Designing a minibinder against coatomer subunit zeta

The target is coatomer subunit zeta from Tubulinosematidae.

Target sequence: MLLIYKSKKQIYCSDKEYIPDDSLFTCINGIVEMSNYFYNDSVFYIENDVGSVNVYHSLTNALLIYISSDRKIINMKHFYKMYSLAVLYGDISVIDQLLKKTDKN

Starting binder sequence: GRRRRIYFRRLYDLIRTFRRIRRRFKKELKRKIQELITILFGDKDPEKRRQKLKKLHGYLQGFRRGFIRFKRFWRRRRRRVIRRLRRR

Predicted starting complex, target first:
Amino acid sequence: MLLIYKSKKQIYCSDKEYIPDDSLFTCINGIVEMSNYFYNDSVFYIENDVGSVNVYHSLTNALLIYISSDRKIINMKHFYKMYSLAVLYGDISVIDQLLKKTDKN
Amino acid sequence: GRRRRIYFRRLYDLIRTFRRIRRRFKKELKRKIQELITILFGDKDPEKRRQKLKKLHGYLQGFRRGFIRFKRFWRRRRRRVIRRLRRR
Repeated sequence: MLLIYKSKKQIYCSDKEYIPDDSLFTCINGIVEMSNYFYNDSVFYIENDVGSVNVYHSLTNALLIYISSDRKIINMKHFYKMYSLAVLYGDISVIDQLLKKTDKN
Repeated sequence: GRRRRIYFRRLYDLIRTFRRIRRRFKKELKRKIQELITILFGDKDPEKRRQKLKKLHGYLQGFRRGFIRFKRFWRRRRRRVIRRLRRR
């Protein structure tokens, strides 16, 4: 599941049945604030025995989060390129079509 | 001389202590991120999930405050030692 936040608001979710949850954002934002102290990195990855989280916090203050039951590192800058393209076209739903291409490759 | 070597050893020991405590904070943050993953995949009930997320967020706020206080304390001690190194 790919989540994108901009200006503290959820602007995209790849799971169309997902109900926006302010508690999830506040937890992840708290984690991102702390990550600057320890990881020195705009990208981080954490896993456990049930899944994984990949995070990218862009210089433009877009927060990209990939939550998966698979324990794998994701190229989060690739998702940022998808986001940037969607912003260029003025249509965040463009990401849906770009994700379909990635899934087949 | 001898005095300078004593204060350099003190500075080194402070840096080692800071790094040790900082690693403990980093491990705790990692554990809380892993707790988040467990909440997201472990609870099917949206309301139970929301309550666990609120509790986790409250912990992270306290954790952040605690780390900021620790950094301030360490900066004060480091400055004190450095001033003694510069004194004749």

All structures here are computed, as is every verdict on whether a change strengthens, weakens or preserves binding; none is measured.

1. With L36→F in the binder's first helix, the target is predicted to be engaged better than by the starting design. The leucine touches only target I28, while the phenylalanine also reaches L24, C27, I31 and I67. Binder L40 and L60 give up some contacts, but the larger ring probably fills this greasy hollow more completely. This variant becomes our template, the best design so far, on which we build.

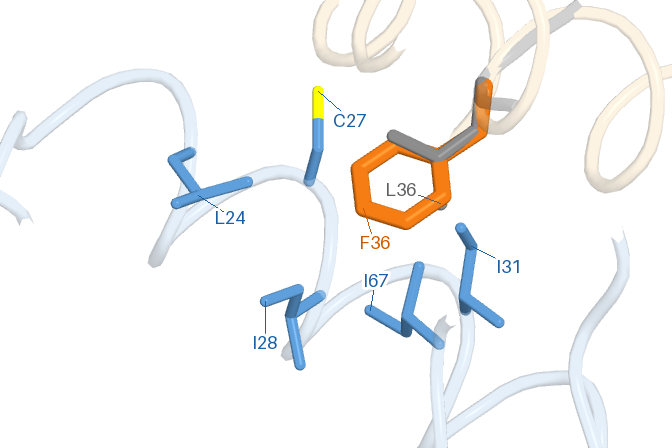
L36→F beside target L24, C27, I28, I31 and I67, with the old side chain gray, the new one orange and target residues blue. The close-ups each come from a single predicted structure, whose polar contacts are dashed; the text goes by what most predictions agree on, which may be fewer bonds.

2. Next, the I37→N variant is predicted to bind less tightly than the template. Isoleucine, on the first helix, lies across target I46, E47, N48, G51, S52 and V53. Asparagine makes hydrogen bonds at E47 and N48 but lets go of G51 through V53, and binder Q34 and T38 lose their bonds to N48. Polar contacts seem a poor trade for nonpolar coverage here, so I37 stays.

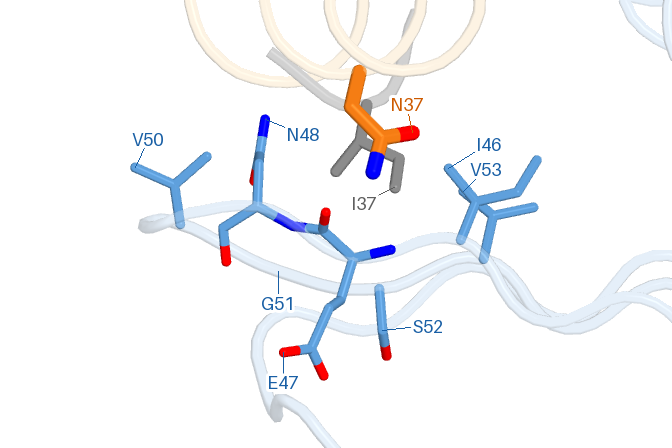
I37→N with target I46, E47, N48 and V50 through V53.

3. For L29→F, also on the first helix, the prediction is no real effect. Leucine rests against target M34 and F38, and phenylalanine adds I31, S35 and Y39. The wider footprint brings no evident benefit, and we keep leucine.

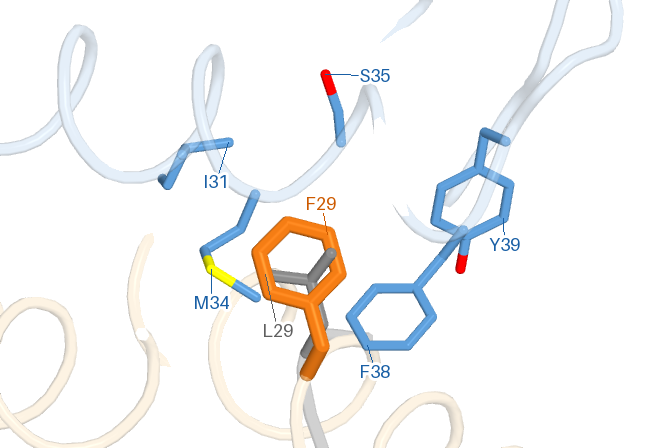
L29→F with target I31, M34, S35, F38 and Y39.

4. With F36→Y and K71→D together, predicted affinity falls sharply. Tyrosine keeps most of the phenylalanine's partners but loses target I67. On the second helix, lysine only grazes target Y37, and aspartate has no lasting contact. A hydroxyl in a nonpolar hollow could be costly, as could the charge reversal, but we cannot separate them. Neither is kept.

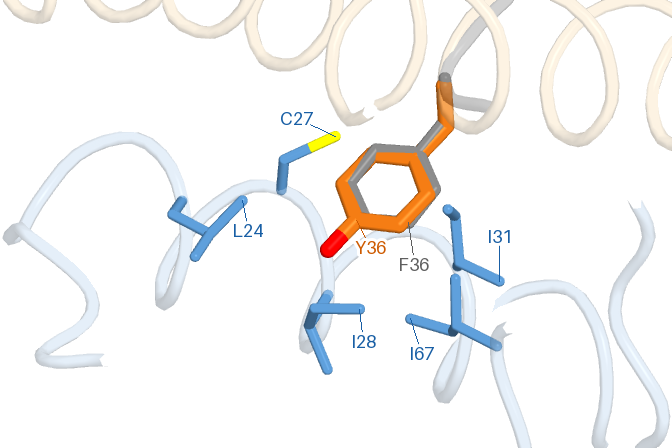
F36→Y with target L24, C27, I28, I31 and I67.

5. With I33→K and F67→Y in place, the modelled binder engages the target better than the template does. Lysine on the first helix meets target I31 and I46, as isoleucine did, presumably through its hydrocarbon stem. Tyrosine on the second helix keeps the phenylalanine's partners, target M34, Y37 and F38. Elsewhere, binder L60 regains target C27 and I31, while Q34 loses N48. These contacts do not clearly explain the gain or credit either replacement. Both enter the template.

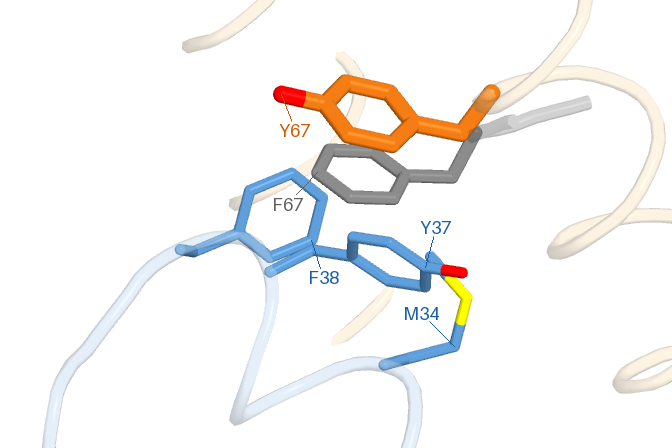
F67→Y with target M34, Y37 and F38.

6. The K44→P variant is expected to bind about as tightly as the template. This position sits in the loop between the binder's helices, and neither residue holds a contact with the target. The loop apparently tolerates proline's rigidity, but we retain lysine.

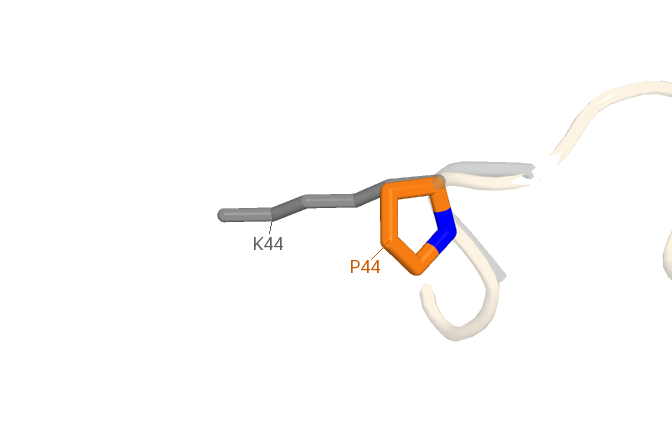
K44→P, with no target residue near enough to be drawn.

7. The pair F25→Y and K26→N, on the first helix, is predicted to be strongly unfavorable. The ring at 25 meets target F38 either way. Asparagine keeps the lysine's contacts with target F38 and Y39 and even adds a hydrogen bond to Y39. However, binder L29 loses target S35, and L60 loses C27 and I31. The binder may be seated less well, though this variant cannot tell us which replacement is responsible. We drop both.

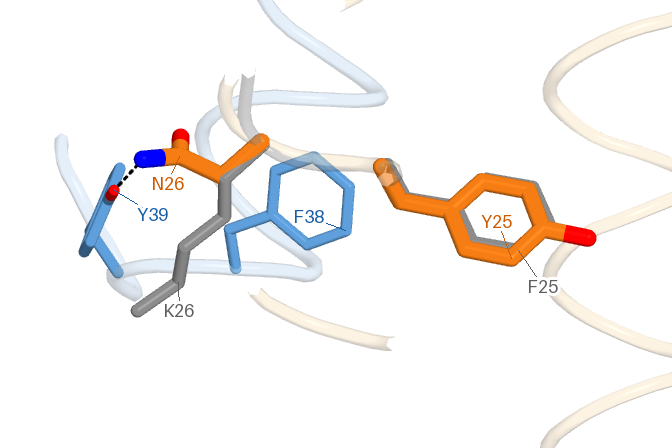
F25→Y and K26→N with target F38 and Y39.

8. With L29→Y and R50→Q, computed affinity falls. Tyrosine extends the leucine's contacts to target I31 and Y39 and hydrogen-bonds to the backbone of I31 and S35. Glutamine, on the second helix, still touches target D21 but lacks arginine's complementary charge. Binder L60 again loses target C27 and I31. Either the bulky polar ring or the missing charge could be the cost, and the template stands.

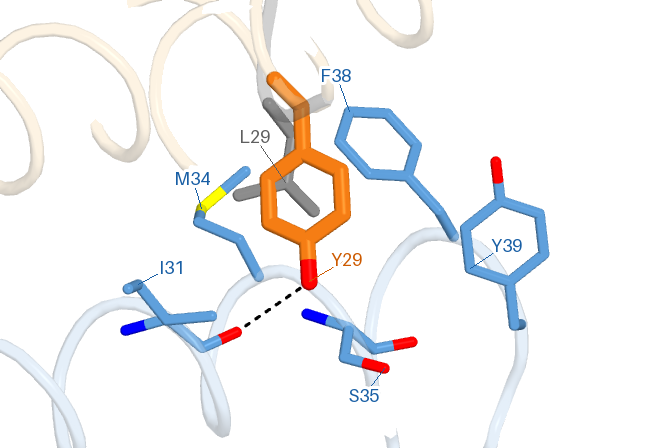
L29→Y with target I31, M34, S35, F38 and Y39.

9. With L53→F on the second helix, the target is engaged about as well as before in the prediction. Leucine touches target S23 and C27, and phenylalanine adds L24. There seems to be room for a ring but no reward for it, so leucine remains.

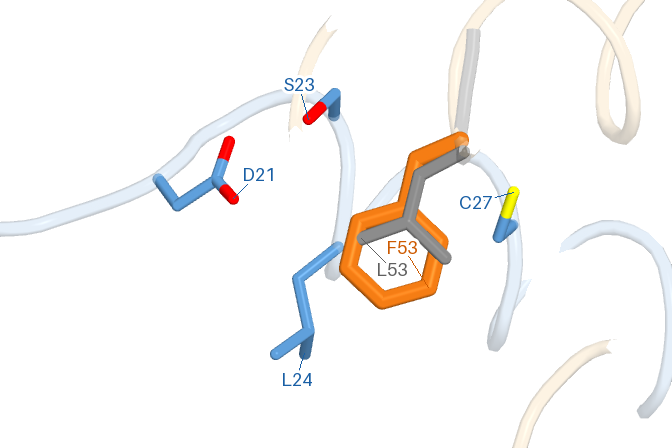
L53→F with target D21, S23, L24 and C27.

10. The F36→A variant is predicted to bind less tightly than the template. Where the ring covers target L24, C27, I28 and I31, alanine just brushes C27 and I31. Binder L40 and L53 pick up target L24, apparently without making up the loss. This supports the idea that the hollow needs a large nonpolar side chain, and we keep F36.

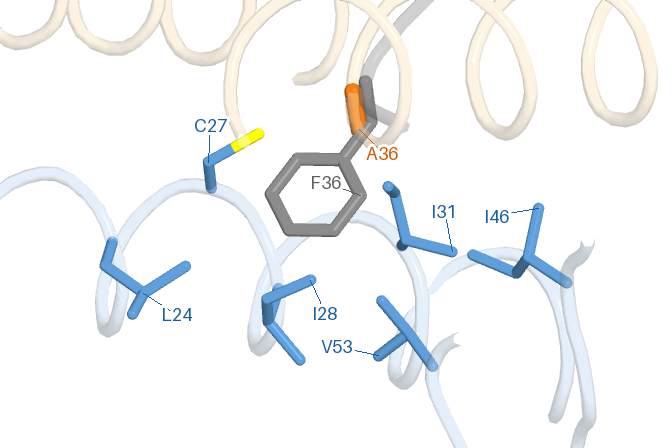
F36→A with target L24, C27, I28, I31, I46 and V53.

11. For R22→A, on the first helix, the prediction is unfavorable. Arginine lies against target F38, while alanine makes no steady contact. Binder F63 now touches F38, but losing side-chain bulk at this edge of the interface probably costs more. Arginine stays.

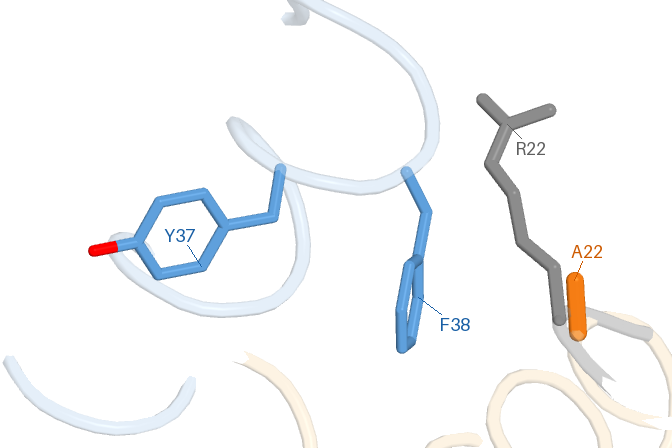
R22→A with target Y37 and F38.

12. With R22→I, predicted affinity stays about where it was. Isoleucine touches target F38 more lightly than arginine does, and binder F63 again reaches F38. Compared with alanine, this suggests that some bulk matters at 22 and that the positive charge is dispensable. The template is unchanged.

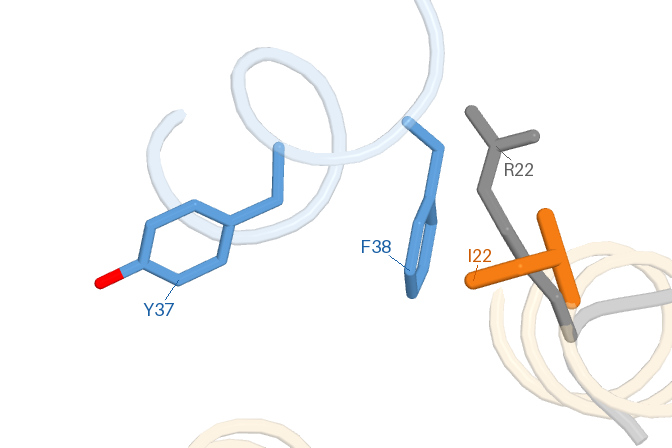
R22→I with target Y37 and F38.

13. With K71→Y on the second helix, the target is predicted to be engaged better than by the template. Lysine only skims target Y37, and tyrosine has no stable target contact at all. The difference appears nearby: binder R64 leaves its salt bridge with target E33 to lie against Y37 and hydrogen-bond to it, while binder Y67 loses target M34. The benefit may therefore be indirect, through the arrangement of neighboring side chains. We carry Y71 forward.

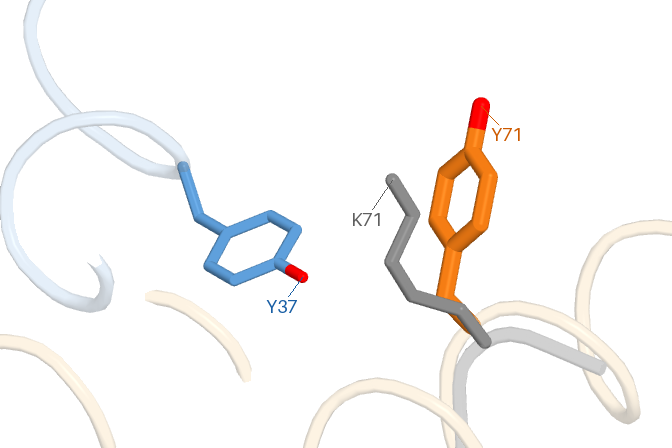
K71→Y with target Y37.

14. On this new template, the L53→F variant is predicted to bind about as tightly as its parent. The ring again adds target L24 to the leucine's S23 and C27, and binder K33 gains target F44. The extra contact still seems to buy nothing, so we keep L53.

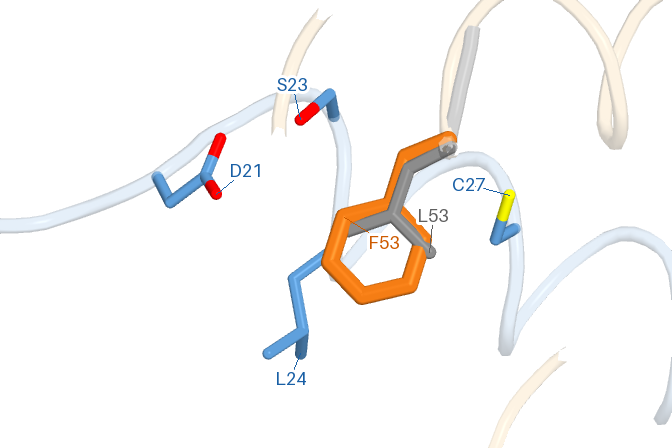
L53→F with target D21, S23, L24 and C27.

15. Combining L40→Y with L53→F has essentially no predicted effect. At the end of the first helix, tyrosine adds target M1 and L24 to the leucine's contact with I67, and F53 also reaches L24. Other contacts shift both ways, with binder F36 gaining target V53 and binder F41 losing S52. Both rings appear to be tolerated, but neither is adopted.

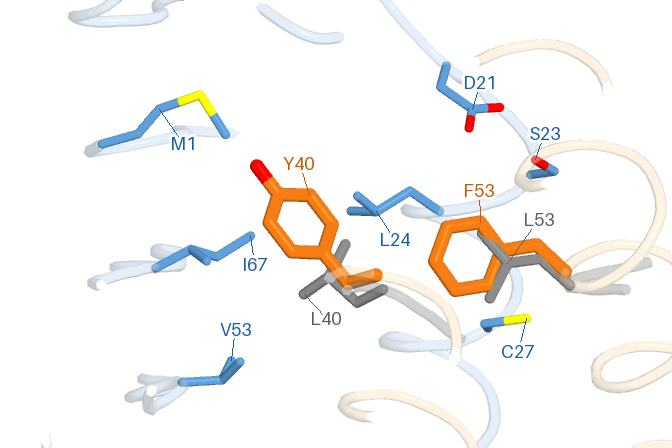
L40→Y and L53→F with target M1, D21, S23, L24, C27, V53 and I67.

16. With F25→Y alone, computed affinity stays about level. Either ring rests on target F38, although with tyrosine binder R64 loses its hydrogen bond to target Y37. This points to K26→N, alone or in combination, as the likely cause of the sharp fall in variant 7, with the caveat that the template has since gained Y71. We keep F25.

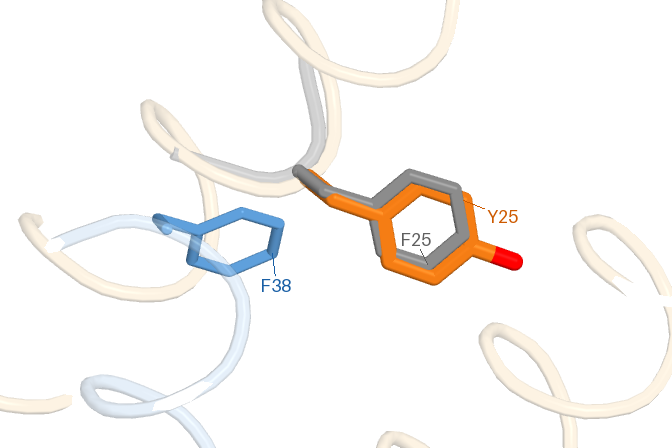
F25→Y with target F38.

The best design overall is variant 13, carrying I33→K, L36→F, F67→Y and K71→Y. It is predicted to bind far better than the starting design, and its interface is modelled with confidence.

Final binder sequence: GRRRRIYFRRLYDLIRTFRRIRRRFKKELKRKKQEFITILFGDKDPEKRRQKLKKLHGYLQGFRRGYIRFYRFWRRRRRRVIRRLRRR

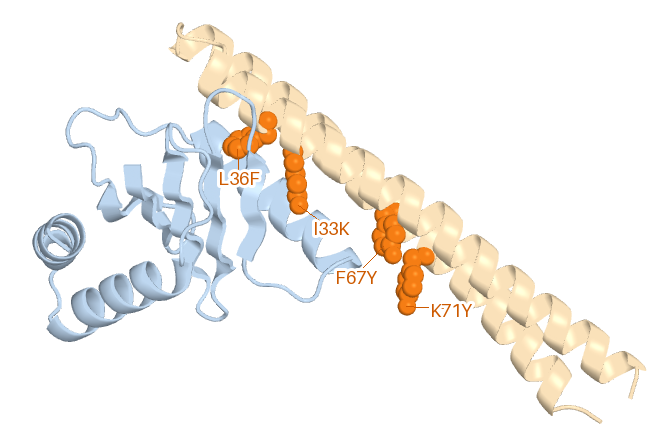
The final complex, with the target pale blue, the binder pale orange and the side chains that differ from the start as orange spheres.

So what does this target want? The predictions favor a large nonpolar ring at binder position 36, against target L24, C27, I28 and I31, and a hydrophobic side chain at 37, over target I46 and V53. Around target F38 and Y39, they favor a side chain bulkier than alanine at binder 22, accept either phenylalanine or tyrosine at 25, and lean toward keeping lysine at 26. Leucine suffices at binder 29, 40 and 53. On the second helix, they favor tyrosine at 71, with R64 and Y67 meeting target Y37, though Y67 is supported only jointly with K33.

The predictions argue against alanine at binder 22 or 36 and asparagine at 37, and against the pairs Y36 with D71, Y25 with N26, and Y29 with Q50. Above all, they favor filling the central hydrophobic hollow, while additional contacts or hydrogen bonds elsewhere do not reliably improve predicted binding.